Fitting a minibinder to the helices of FlgN

A helical surface that mixes greasy side chains with charged and polar ones poses a chemical problem. A binder gains by covering the hydrocarbon, but any polar group it covers loses water and needs a new partner. The target here is the flagella synthesis protein FlgN from Lactobacillaceae, and the binder is an 80-residue minibinder with three helices. Every structure and binding effect below comes from computation, not measurement.

Target sequence: MNEKTFQVKLRQFIRLLKQEQKFLIADDGAALTELVPKKADFVPLFDQYAGDIGQTTRELIQEIQELQETNLLLTQQALAYQQKIMETIQKSLAKQEVPYGKAAKQVQSAEHAEIPAAIVDQSF

Starting binder: MKKEELLKEFIKEAEEILKNPGGGPEEDIEKFKKLAEKFYEEGLDEETIALVYLQFLNVLGLYVLIKKLKKEEEKKKKKN

In silico complex, binder last:
């Protein structure tokens, strides 16, 4: 594949990342699930490219990096929201007992989850 | 088993895949698929799995792309 074809693939991946961001904001789990196989197909294609990296290609990769940083934060918020609901239930049960020392770990777990993504596999 | 505990373990094992890359991204994706199937069968919900998977793919893809940038920079630094 030549550099122009590689740039087309990078722009398609950018479009997927923008769709991912939209679905994260909308809390659309079904749409996010559908993106998984589409995105999985791009990653090996990027590895196959061994040609030159011009300035336009650098700029596209930088855009991917910026979009991923935003989507990571949104994903961490989505995961922390689910855990926070469980934490609230635990607070109600623990009202008679122990304070919330463990709740802070939920936020820390989201920070360590810089690389979380779920697989939607064929077994649904 | 608690969903919170499953999620923490799932993320931890996914991070281990990324810290110990195999021979290429297809191999690492296959490892993640097997991991996700395991946790799905243990009770982790589909939407949570999708969130973790999308971020795994983002980091893996960016890792591949950043390696190309670094390799190109090394070529220019040598300056022939």
């Amino acid at each position: 594949m030549n550099e122009k074809t590689f740039q087309v693939k990078l722009r398609q991946f950018i479009r997927l990342l923008k769709q991912e961001q939209k679905f994260l904001i909308a809390d659309d789990g079904a749409a996010l699930t559908e993106l998984v196989p589409k995105k999985a197909d791009f990653v090996p294609l990027f590895d196959q490219y061994a040609g030159d990296i011009g300035q336009t290609t650098r700029e596209l990769i930088q855009e991917i990096q910026e979009l991923q940083e935003t989507n990571l934060l949104l994903t961490q918020q989505a995961l922390a929201y689910q855990q926070k609901i469980m934490e609230t239930i635990q607070k109600s049960l623990a009202k008679q007992e122990v304070p919330y020392g463990k709740a802070a770990k939920q936020v820390q777990s989201a920070e360590h989850a810089e690389i979380p993504a779920a697989i939607v596999d064929q077994s649904f | 088993m608690k969903k919170e505990e499953l999620l923490k373990e799932f993320i931890k094992e996914a991070e281990e895949i990324l810290k110990n890359p195999g021979g290429g991204p297809e191999e690492d994706i296959e490892k993640f698929k097997k991991l996700a199937e395991k946790f799905y069968e243990e009770g982790l919900d589909e939407e949570t799995i999708a969130l973790v998977y999308l971020q795994f793919l983002n980091v893996l893809g960016l890792y591949v792309l950043i390696k190309k940038l670094k390799k190109e920079e090394e070529k220019k630094k040598k300056k022939n």

Each mutant is built on the best design so far and compared with it.

What happens when Y40K, Q55A and K68I come together? Binder Tyr40 has no steady contact. On the binder's third helix, Gln55 hydrogen-bonds to target Glu20 and Thr75, while Lys68 touches target Phe6 and bonds to the backbone of Phe46, Asp47 and Tyr49.

Prediction: Computed binding stays about level. Those bonds disappear, Ile68 meets target Tyr49 and Ile53, and the binder shifts so that its Lys67 pairs with target Asp47. Gains may offset losses.

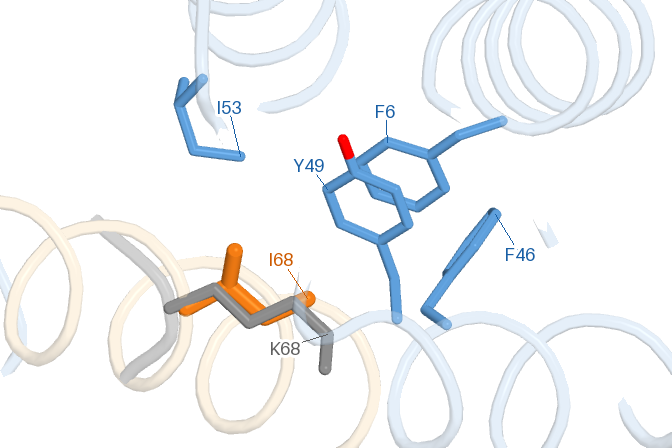
K68I, with the old binder laid onto the new pose, showing the old side chain in gray, the new in orange and target Phe6, Phe46, Tyr49 and Ile53 in blue. Only one of the repeated predictions is pictured each time, with dashes for its possible hydrogen bonds; only those that persist from model to model count as bonds in the text.

What about E4L, F10D and E37K? Glu4, on the binder's first helix, only grazes target Gln83, and binder Phe10 and Glu37 make no lasting contact.

Prediction: Predicted affinity is far lower. None of the new side chains engages the target, and binder Leu7 and Ile11 lose their contacts. Replacing a phenylalanine with a charge could disturb the binder's own packing, but the substitutions cannot be separated.

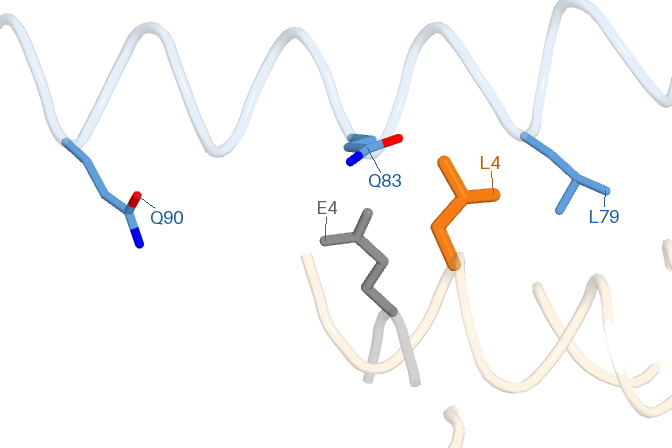
E4L with target Leu79, Gln83 and Gln90.

What does L54A do? Leu54, on the binder's third helix, rests against target Glu20, Leu32, Leu35, Val36 and Lys39.

Prediction: The computed effect is roughly neutral. Ala54 keeps only a backbone hydrogen bond to target Lys39, but the binder moves and its Leu57 reaches target Val36, perhaps covering part of the loss.

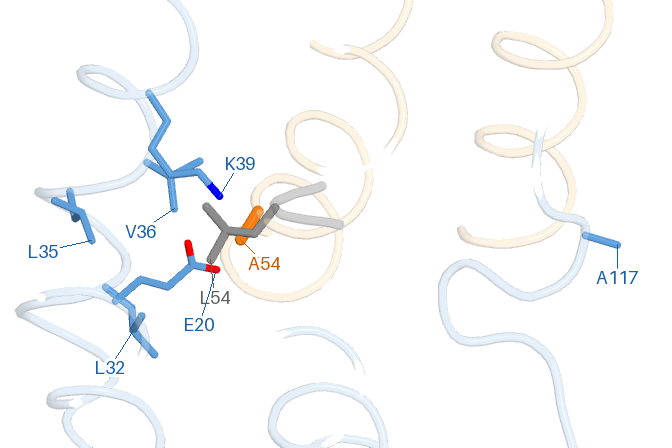
L54A with target Glu20, Leu32, Leu35, Val36 and Lys39.

How does L57F fare? Binder Leu57, one turn along, lies against target Lys39 and Ala40.

Prediction: Predicted affinity hardly moves. Phe57 touches target Val36 and Ala40, apparently trading one nonpolar contact for another.

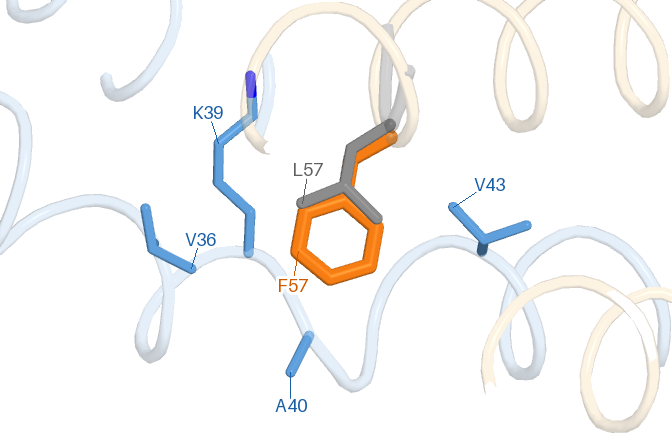
L57F with target Val36, Lys39, Ala40 and Val43.

And L57W, replacing that same leucine beside target Lys39 and Ala40?

Prediction: Computed binding goes down. Trp57 keeps both neighbors, adds target Val43 and hydrogen-bonds to the backbone of Val36, yet the binder changes position. A site that accepts leucine or phenylalanine may be cramped for the larger indole ring.

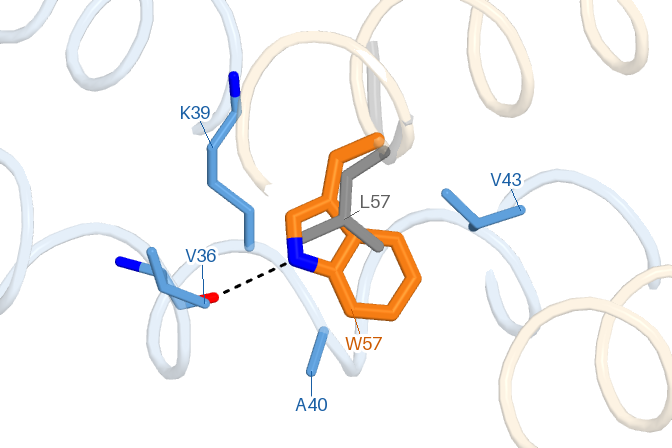
L57W with target Val36, Lys39, Ala40 and Val43.

What follows from K33R? Lys33, on the binder's second helix, has no steady partner on the target.

Prediction: Computed binding is essentially unchanged. Arg33 keeps the positive charge and finds no partner either.

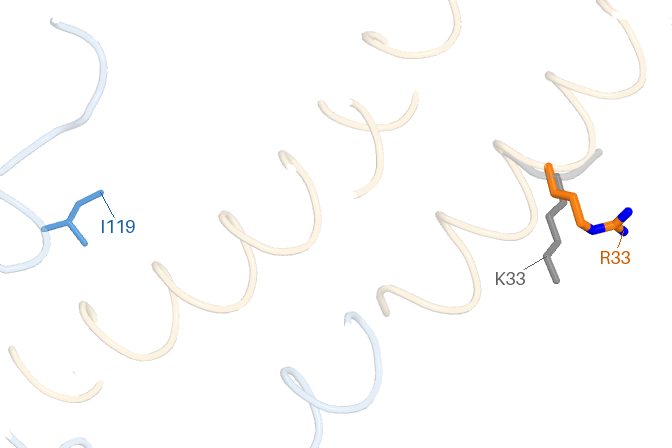
K33R with target Ile119.

What is the effect of Y53F? Tyr53, on the binder's third helix, leans on target Val36.

Prediction: The predicted effect is negligible. Phe53 holds the same contact despite a shift in the binder, suggesting that the hydroxyl is dispensable.

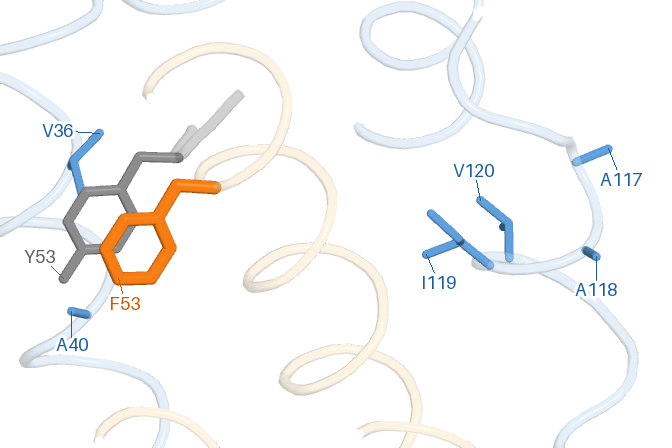
Y53F with target Val36, Ala40, Ala117 and Ile119.

How do L7A, A50K and Q55H work together? Binder Leu7 touches target Leu79 and Gln83, binder Ala50 touches target Thr33, and binder Gln55 bonds to target Glu20 and Thr75.

Prediction: Predicted affinity is about the same. Lys50 hydrogen-bonds to target Thr33 and the backbone of Gly29, while Ala7 merely brushes target Gln83 and His55 touches only target Leu72. The changes may cancel.

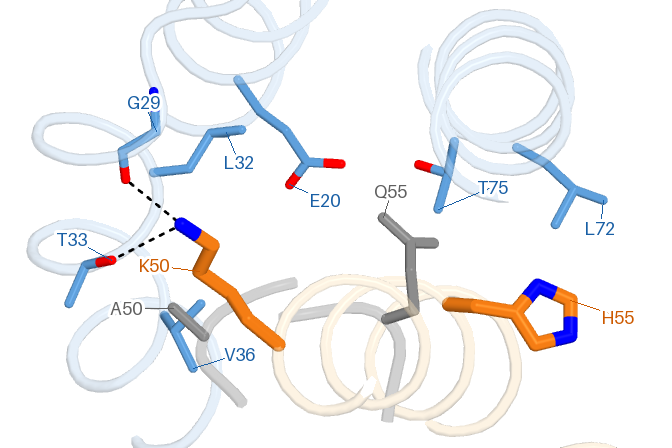
Q55H and A50K with target Glu20, Gly29, Thr33, Leu72 and Thr75.

What does E72D bring? Glu72, late in the binder's third helix, touches target Ile53 and sits near the like charge of Asp52.

Prediction: Computed binding holds steady. The shorter Asp72 forms a salt bridge with target Arg58 and bonds to the backbone of Ile53. It remains close to target Asp52, and that repulsion may limit any benefit.

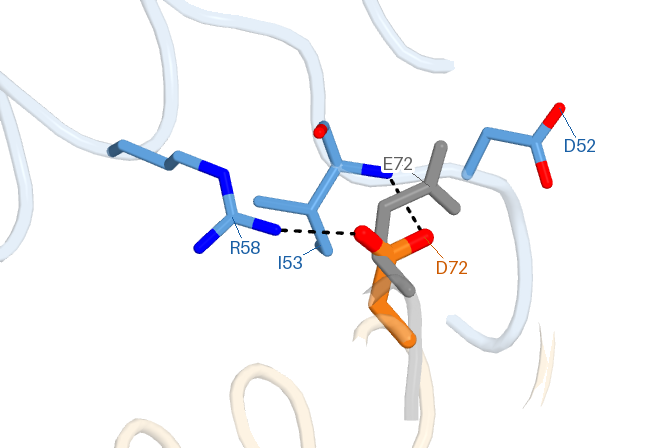
E72D with target Asp52, Ile53 and Arg58.

What about F10I? Phe10, on the binder's first helix, makes no persistent target contact.

Prediction: The substitution is computed to be about neutral, though the binder shifts. Ile10 also stays clear of the target. Its tolerance is consistent with a position that needs hydrophobicity for the binder's own fold, without proving it.

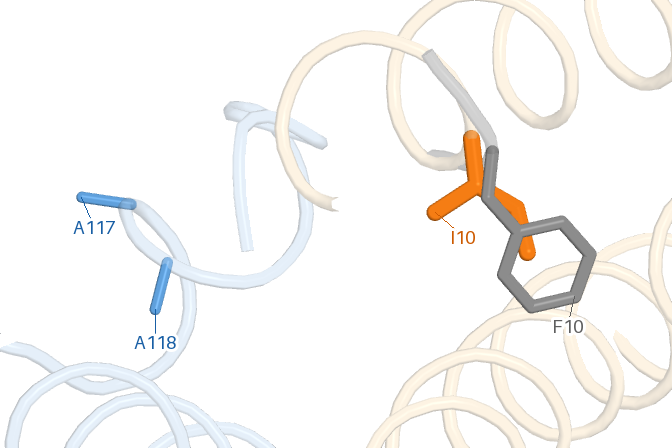
F10I with target Ala117 and Ala118.

How does V52F turn out? Val52 lies on the binder's third helix without steadily touching the target.

Prediction: The predicted effect is negative. Phe52 reaches target Leu79, but binder Leu7 loses that same partner as the binder moves. The bulky ring may displace an existing contact.

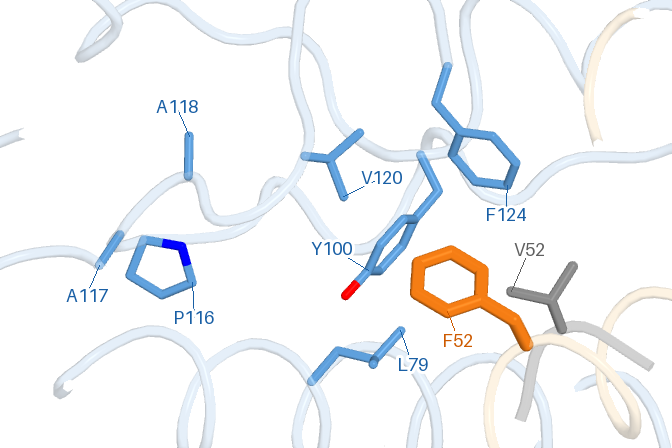
V52F with target Leu79, Tyr100, Pro116 and Phe124.

What comes of E4A, G23D and K68V? Binder Glu4 skims target Gln83, binder Gly23 sits in a loop with no steady contact, and binder Lys68 touches target Phe6 and bonds to the backbone around Asp47.

Prediction: Predicted affinity is higher, and all three substitutions carry forward in the best design so far. Ala4 makes a backbone hydrogen bond to target Gln83 and touches Met86. The binder resettles, bringing its Lys3 and Leu7 against target Met86 and its Lys2 against target Gln90. Val68 keeps only target Phe6, and Asp23 has no partner. A small residue may let the first helix sit closer, but no substitution can be credited alone.

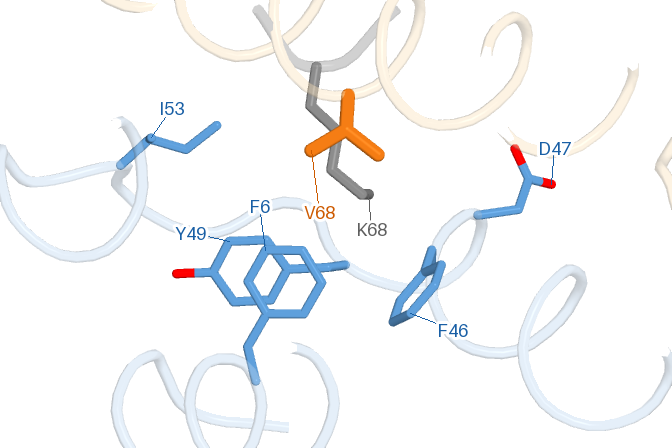
K68V with target Phe6, Phe46, Asp47, Tyr49 and Ile53.

What does L69I change? In this design, Leu69 on the binder's third helix touches target Ile53 and Ile61.

Prediction: Computed binding barely changes. Ile69 retains only target Ile61, so either aliphatic shape seems adequate.

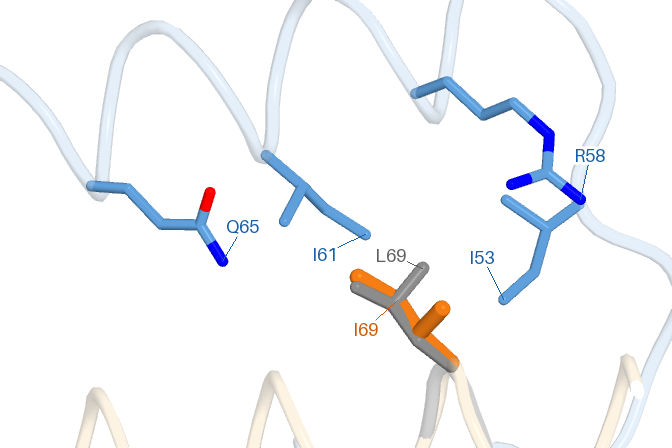
L69I with target Ile53, Arg58, Ile61 and Gln65.

How does L62S fare? Leu62, midway along the binder's third helix, lies against target Gln65 and Gln68.

Prediction: The substitution is computed to be favorable and joins the best design so far. Ser62 hydrogen-bonds to target Gln65 through both side chain and backbone, and binder Asn58 gains a bond to target Gln68. Leucine offers these amides no side-chain hydrogen bond, so a small hydroxyl probably suits them better.

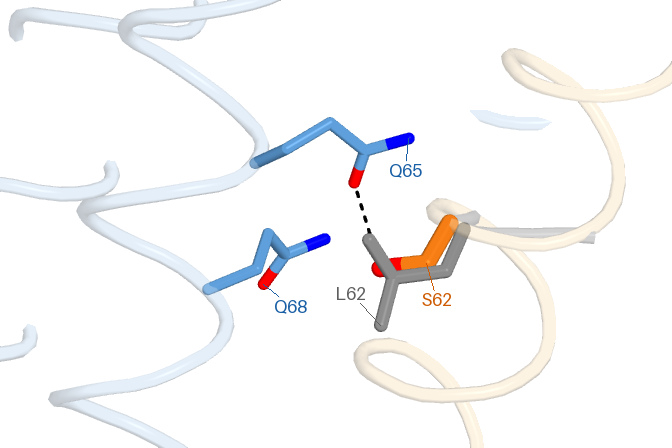
L62S with target Gln65 and Gln68.

What happens with A4V? Binder Ala4 bonds through its backbone to target Gln83 and touches Met86 and Glu87.

Prediction: Predicted affinity stays much the same. Val4 touches target Gln83 and Glu87 without the hydrogen bond, suggesting some room for a modestly larger group.

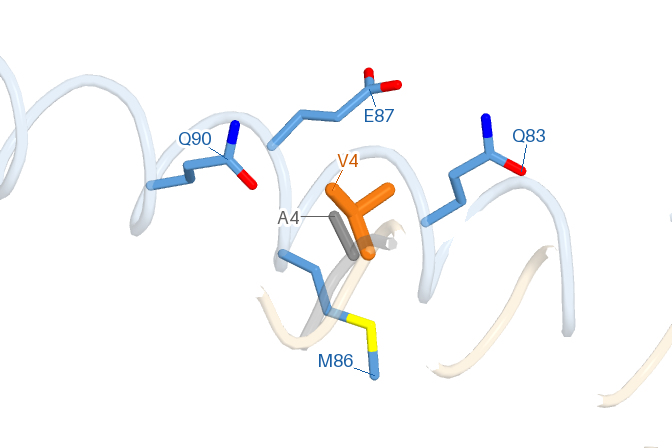
A4V with target Gln83, Met86, Glu87 and Gln90.

What does Y53V do? Binder Tyr53 still rests on target Val36.

Prediction: Computed binding goes down sharply. Val53 still touches target Val36, while at the far end of the site binder Lys2 loses target Gln90 and binder Ala4 loses its hold on target Gln83 and Met86. The local contacts do not explain the drop. Since phenylalanine is tolerated in the starting design, the ring may support the binder's shape, and valine is also a poorer helix former.

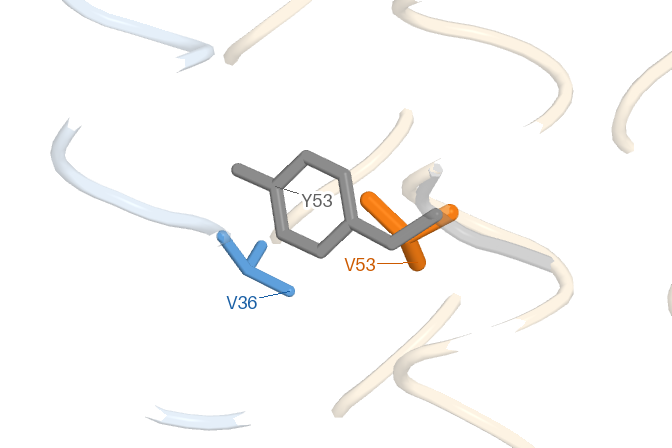
Y53V with target Val36, the old binder laid onto the new pose.

The best design overall carries E4A, G23D, L62S and K68V. Its predicted binding is far stronger than that of the starting design, and its interface is modelled with confidence.

Final binder: MKKAELLKEFIKEAEEILKNPGDGPEEDIEKFKKLAEKFYEEGLDEETIALVYLQFLNVLGSYVLIKVLKKEEEKKKKKN

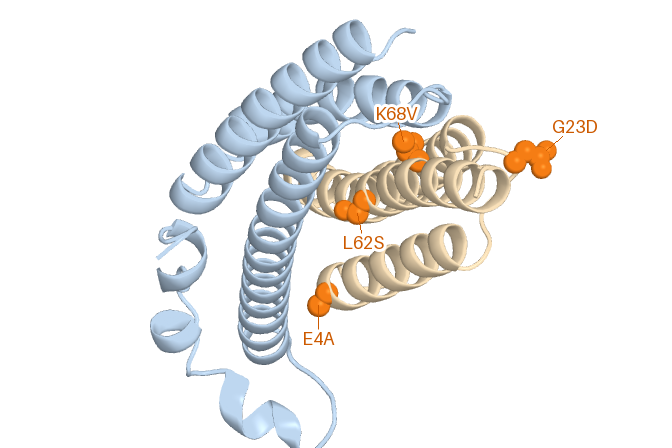
The final complex, with the target in pale blue, the binder in pale orange and the side chains that differ from the start as orange spheres.

What this target wants, as far as the predictions go, is a long helix that matches its alternating chemistry. The binder's third helix carries most of the interface. Its Leu51 lies on target Ala78 and Leu79, its Leu54 on target Leu32 and Val36, and its Val64, Leu65 and Leu69 on the patch formed by target Phe46, Ile53, Ile61 and Ile64. These sites are served by aliphatic side chains, although binder position 54 tolerates alanine.

The predictions favor an aromatic ring at binder position 53, leucine or phenylalanine at 57, and a small hydrogen-bonding residue at 62, which works alongside binder Asn58 to meet target Gln65 and Gln68. Alanine or valine at binder position 4 suits the surface around target Gln83 and Glu87, though the gain there comes only together with Asp23 and Val68.

They argue against tryptophan at binder position 57, phenylalanine at 52, valine at 53 and the combination of E4L, F10D and E37K. An extra contact is not enough by itself, since a large side chain can reach more of the target and still lower predicted affinity.